Interviewer: How does a small helical binder grip a helical surface where aromatic and aliphatic side chains sit among lysines and arginines? The target is a dinitrogenase iron-molybdenum cofactor biosynthesis domain-containing protein from Propionispora.

Target sequence: MPFRVAVASDDGRLINRHFAKTEQFWIFKLVDGRFYLDEVRDVQPVAYDNHQEKLLRIVEGIEDCGMAVASEIGPGAAVIMGQKGMEPFVTGDTVEEALARIAWRQQKNYIAMHAEKRARQNCIRIFK

Starting binder: QSREEFMIRKFKKKDKAHQKTAKRLEKEYKKASGKEKKKIKKELLKNTKKFIKLVRKFKAKLQ

In silico complex, binder last:
């Protein structure tokens, strides 16, 4: 599965919604170093007895994503995201600007991971 | 950005240099015997540890 990012936005251009208040997530997938819009995923309007249950259901609705991007992300949401391996990313940038920075980080992570793996494999091969 | 591109190019250059050294040491290891093999293993481990430190510094600049 490609790396996916859920963006809290009204229009897919501006990162203008709080994570807990967004009505939709714009889901982008990373392919060959670039993000592409995959879908716009509505947040289901359900009655909640408490704020923590609401946050859990929102995070569950985007658990296929490795990162959630919003103008604000509260500590309760961030804890739930962390438990599910999802990175919170808070920014006031445009969607285009934020995705460019995220793609850059993923490129560096990929390069570093492969370089380290190759270096370790050289040792394993020789020490047999 | 051009600063980030420079960082990647600089790291890739160091990765390439490490791979070249590792390949040379592997070739020498296959031809060596006894005490020479042990010396070459030690040198490869040293160079690998040094390179992994560089990888960790490169990753840290993501933060």
């Amino acid at each position: 599965m490609p790396f996916r990012v859920a963006v809290a936005s009204d229009d897919g251009r501006l990162i203008n919604r709080h994570f807990a208040k967004t009505e939709q997530f714009w889901i982008f997938k990373l392919v060959d170093g670039r993000f592409y819009l995959d879908e716009v995923r509505d947040v289901q309007p359900v009655a909640y007895d408490n704020h923590q249950e609401k946050l859990l259901r929102i995070v569950e609705g985007i658990e296929d994503c490795g990162m959630a991007v919003a103008s604000e992300i509260g500590p309760g949401a961030a804890v739930i995201m962390g438990q599910k391996g999802m990175e919170p990313f808070v920014t006031g940038d445009t969607v285009e600007e934020a995705l460019a920075r995220i793609a850059w980080r993923q490129q560096k992570n990929y390069i570093a991971m492969h370089a380290e793996k190759r270096a370790r494999q050289n040792c394993i091969r020789i020490f047999k | 950005q051009s600063r980030e591109e420079f960082m990647i190019r600089k790291f890739k250059k160091k990765d390439k240099a490490h791979q070249k050294t590792a390949k040379r040491l592997e070739k020498e290891y296959k031809k060596a015997s006894g005490k020479e093999k042990k010396k070459i293993k030690k040198e490869l481990l040293k160079n690998t540890k040094k390179f992994i430190k560089l990888v960790r510094k490169f990753k840290a600049k993501l933060q």

Designer: It has to match both greasy and charged patches. All structures and binding outcomes here are computed predictions, not measured results. Residues numbered 100 and up are the target's, and the rest belong to the two-helix, 63-residue binder.

Interviewer: The first candidate is E4R, in helix 1, where the glutamate lies against W104. How does it fare?

Designer: It scores above the start and becomes the parent sequence. R4 also rests on W104, and a cation may suit that electron-rich ring better than an acid.

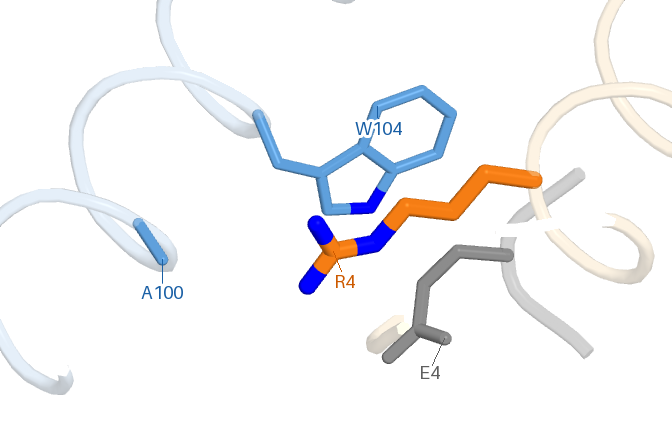
E4R near A100 and W104, with the old side chain gray, the new one orange and target residues blue. The close-ups each come from a single predicted structure, whose polar contacts are dashed; the text counts only contacts that most of the models share.

Interviewer: What about E26L, I52A, K61Y and L62N? E26 salt-bridges R125, I52 meets E116 and R120, and loop residues K61 and L62 reach K108.

Designer: The calculation disfavors them. L26 gains N122 and Y61 gains W104, but the salt bridge disappears and A52 loses contact. Either loss could matter.

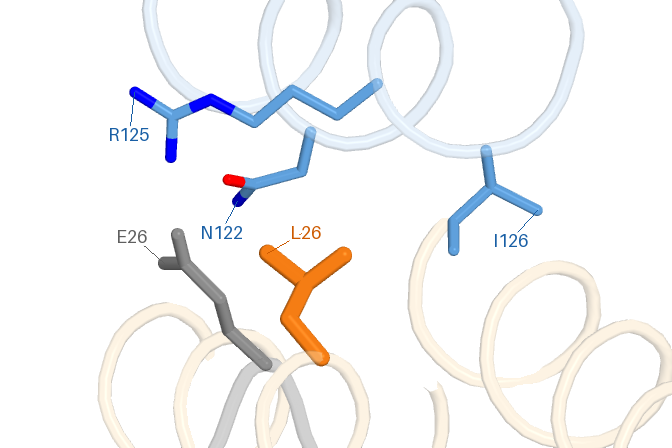
E26L with N122, R125 and I126.

Interviewer: Next come Q19M, K59Q and K61S. Q19 hydrogen-bonds to N122, K59 touches N109 and A112, and K61 makes a backbone hydrogen bond with K108.

Designer: Together they are predicted to stabilize the complex, and all carry forward. M19 packs against R118, Q59 hydrogen-bonds to N109, and S61 keeps the backbone bond. Shedding positive charge near K108 may help, though no swap is isolated.

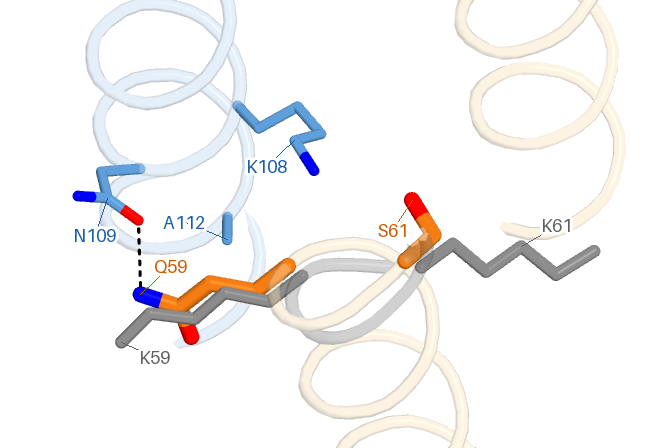
K59Q and K61S with K108, N109 and A112.

Interviewer: In helix 2, F58 sits against K108 and I111. What does F58H do?

Designer: It scores far below the parent sequence. Histidine keeps K108 but loses I111, and the Q59 hydrogen bond goes too. This spot probably needs a large nonpolar ring.

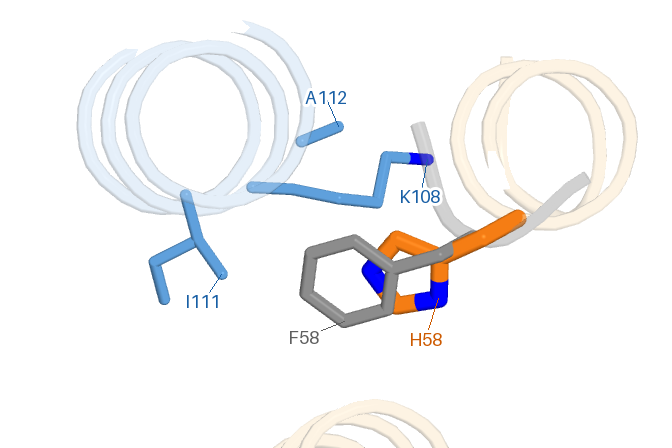
F58H with K108, I111 and A112.

Interviewer: And R9K, at a helix 1 position without steady target contact?

Designer: The prediction is essentially unchanged, so R9 stays. Lysine keeps the charge and likewise finds no partner.

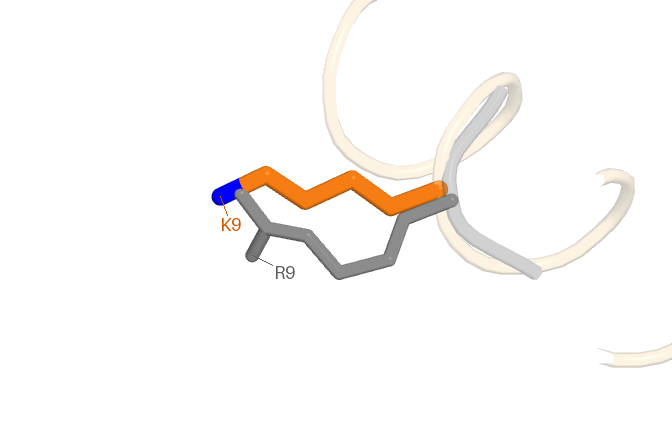
R9K, with no target residue close enough to draw.

Interviewer: Take H18I, T48Y, S61W and L62Y. H18 touches A119, T48 fits against A119 and C123, and S61 and L62 lie by K108.

Designer: The calculation strongly disfavors this candidate. It yields no reliable binding arrangement, so contacts cannot explain the result. Crowding by tyrosine at 48 is only a guess.

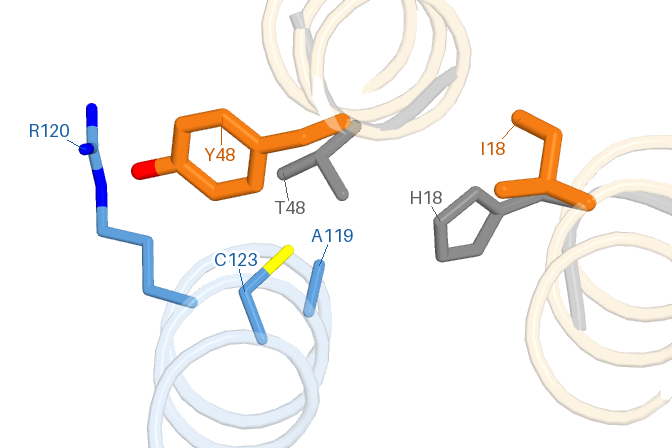
T48Y and H18I laid onto the earlier design's pose, with A119, R120 and C123.

Interviewer: What of D15E, A22L, F58H and L62Y? D15 pairs with R118, A22 grazes N122, F58 covers K108 and I111, and L62 brushes K108.

Designer: They are predicted to destabilize the complex greatly. E15 keeps the salt bridge, L22 reaches N122 and I126, and Y62 engages K108, but H58 loses its hold. Since F58H alone scores so poorly, it may be explanation enough.

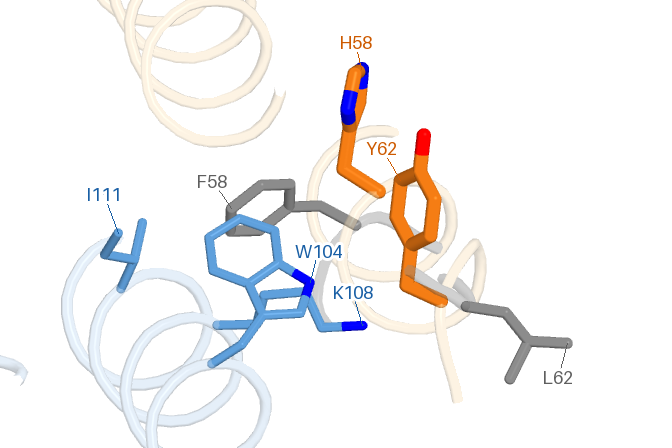
L62Y and F58H with W104, K108 and I111.

Interviewer: Suppose we take R4E, L44F and Q63R. R4 rests on W104, L44 on I126 and F127, and Q63 skims W104.

Designer: That scores below the parent sequence. F44 adds C123 and R63 grazes N109. E4 still touches W104, but undoing the earlier favorable swap is the likeliest cost.

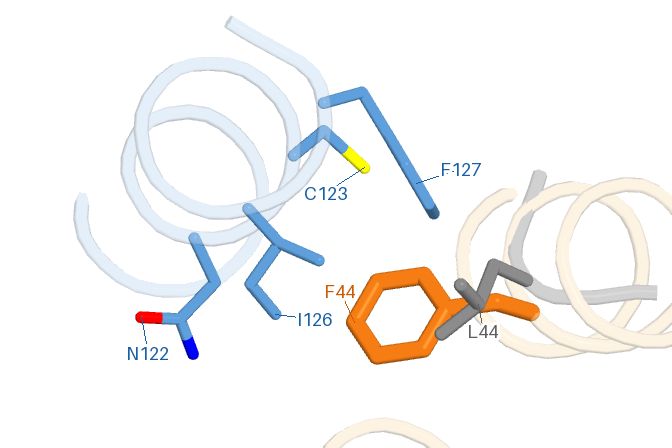
L44F with N122, C123, I126 and F127.

Interviewer: How about F11H, D15S and R56N? F11 lies on I111 and A115, D15 pairs with R118, and R56 pairs with E116 near R120.

Designer: This candidate scores far lower, with no dependable placement on the target. Giving up a nonpolar ring and the charges behind those salt bridges may be too much, but the effects cannot be separated.

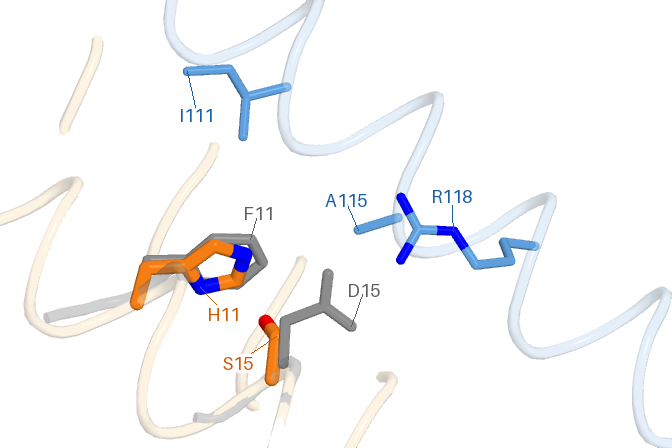
F11H and D15S laid onto the earlier design's pose, with I111, A115 and R118.

Interviewer: Then S33G, Q59A and Q63V. Loop residue S33 has no steady partner, Q59 hydrogen-bonds to N109, and Q63 skims W104.

Designer: The calculation is indifferent, and the parent sequence stays. A59 loses the hydrogen bond, while V63 makes a backbone one with W104. Either the Q59 bond matters little or the changes offset each other.

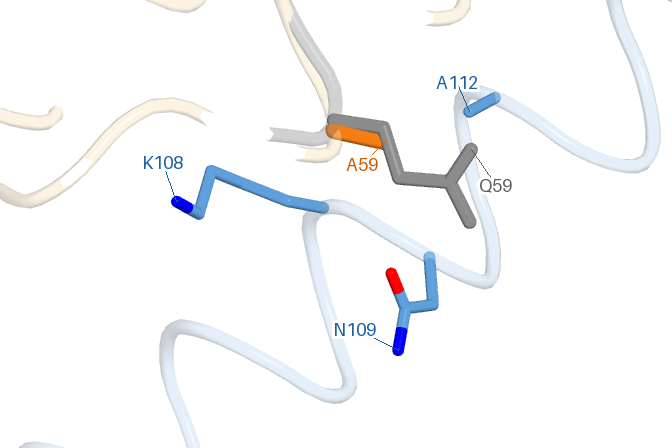
Q59A with K108, N109 and A112.

Interviewer: What does A22V do alone, where alanine only grazes N122?

Designer: It scores about level and is not kept. Valine packs against N122, and L44 and V55 pick up C123 and A115, so added contact need not bring a predicted gain.

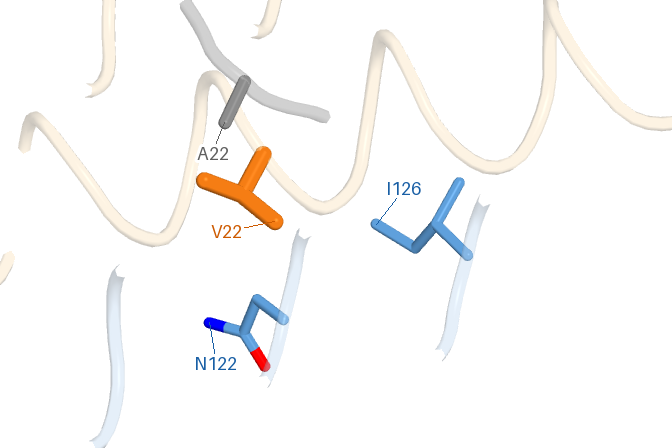
A22V with N122 and I126.

Interviewer: Now A22V comes with M7H, I8L and K50R. M7 touches W104, I8 touches W104 and I111, and K50 has no steady partner.

Designer: This set is favored by the calculation and becomes the parent sequence. V22 packs as it did alone, H7 and L8 touch the target only lightly, and R50 remains free. A22V is neutral by itself, so the other swaps or the combination presumably matter, but the contacts do not show why.

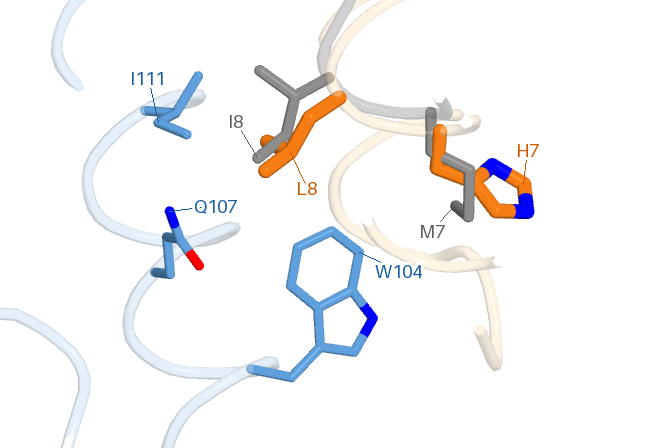
I8L and M7H with W104, Q107 and I111.

Interviewer: Consider R4L, E26F and T48I. The old residues rest on W104, pair with R125, and fit against A119 and C123, respectively.

Designer: A large destabilization of the complex is predicted. F26 and I48 both reach N122, but the salt bridge vanishes and Y29 loses I126 and F127. L4 stays on W104 without a charge. Extra nonpolar surface seems a poor trade here.

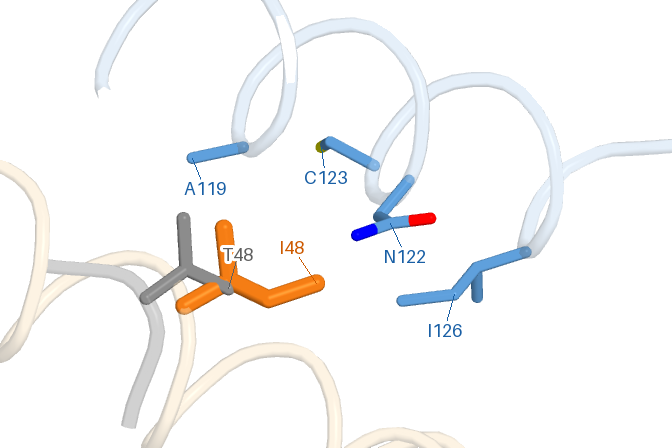
T48I with A119, N122, C123 and I126.

Interviewer: Does R9K behave differently in this parent sequence, where R9 still lacks a partner?

Designer: It again scores about the same and is left out. K9 makes no steady contact either.

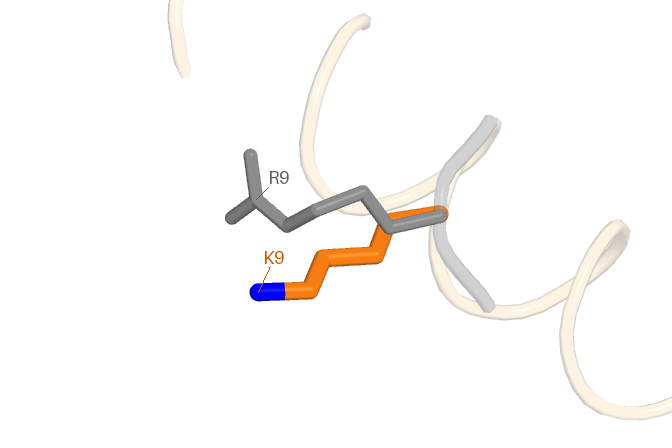
R9K, with no target residue within drawing range.

Interviewer: What about M19D, K41I, L44V and F51Q? M19 lies on R118, K41 on F127, L44 on C123, I126 and F127, and F51 on A115 and A119.

Designer: They are disfavored by the calculation. D19 gains a salt bridge with R118, and I41 and V44 keep the same partners, but Q51 loses A115 and T48 loses A119. Thinner packing over those alanines may outweigh the new ion pair.

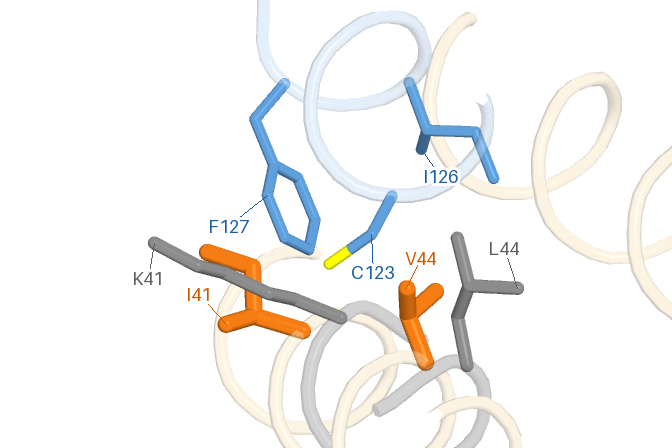
L44V and K41I with C123, I126 and F127.

Interviewer: And R4I, V22W and I52K? R4 meets W104, V22 meets N122, and I52 lies against E116 and R120.

Designer: The candidate scores below the parent sequence. I4 keeps W104 and W22 spreads onto C123 and I126, which L44 loses, while K52 has no steady contact. Tryptophan may displace helix 2, though the other swaps could also cost.

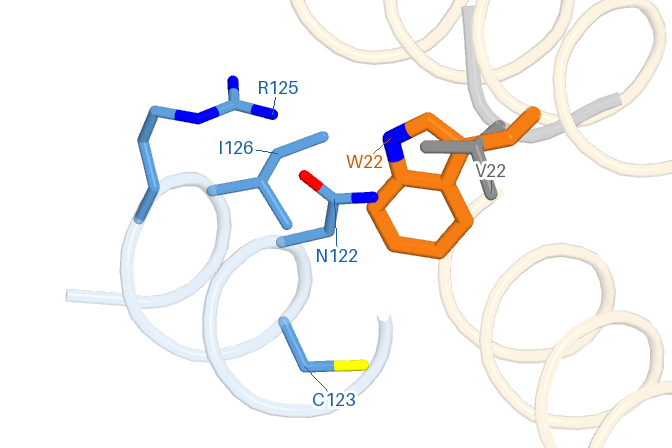
V22W with N122, C123, R125 and I126.

Interviewer: How do L45K, F58L and S61I fare? L45 touches F127, F58 covers K108 and I111, and S61 hydrogen-bonds to K108.

Designer: They are predicted to destabilize the complex severely. K45 still reaches F127, but L58 and I61 lose contact, and Q59 lets go of N109. This fits a need for phenylalanine at 58, without isolating it.

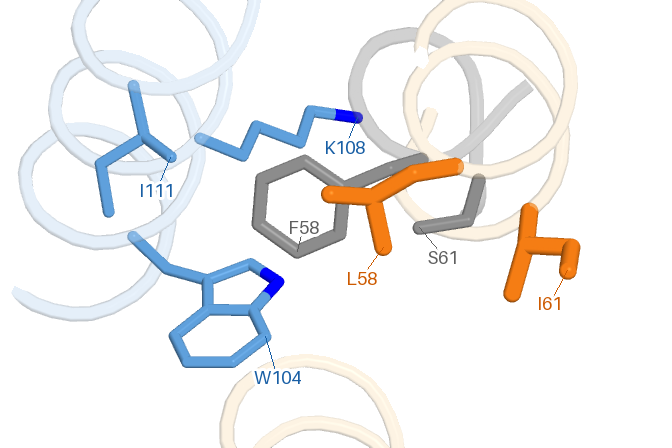
F58L and S61I with W104, K108 and I111.

Interviewer: Which design comes out best overall?

Designer: The one carrying E4R, M7H, I8L, Q19M, A22V, K50R, K59Q and K61S. It scores far above the start, with a confidently predicted interface.

Final binder: QSRREFHLRKFKKKDKAHMKTVKRLEKEYKKASGKEKKKIKKELLKNTKRFIKLVRKFQASLQ

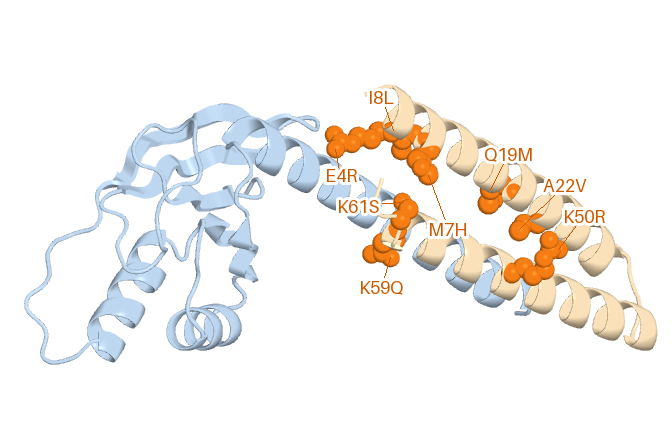
The final complex, with the target pale blue, the binder pale orange and side chains that differ from the start as orange spheres.

Interviewer: So what does this target want from a binder?

Designer: The clearest preferences in the predictions, from single swaps, are arginine over glutamate at 4, against W104, and phenylalanine over histidine at 58, against K108 and I111.

Grouped swaps give weaker evidence for the rest. The predictions favor keeping nonpolar F11 and F51 over I111, A115 and A119, a compact T48 by C123, and I52 against E116 and R120. Y29, L44 and L45 cover the I126 and F127 patch. The favored designs pair acidic D15 and E26 with R118 and R125, and R56 with E116, while the best also has M19 on R118 and neutral, polar Q59 and S61 near N109 and K108.

The calculations disfavor sets that make the phenylalanines polar, remove those salt bridges, or put bulky side chains at 22 or 48, even when new contacts appear.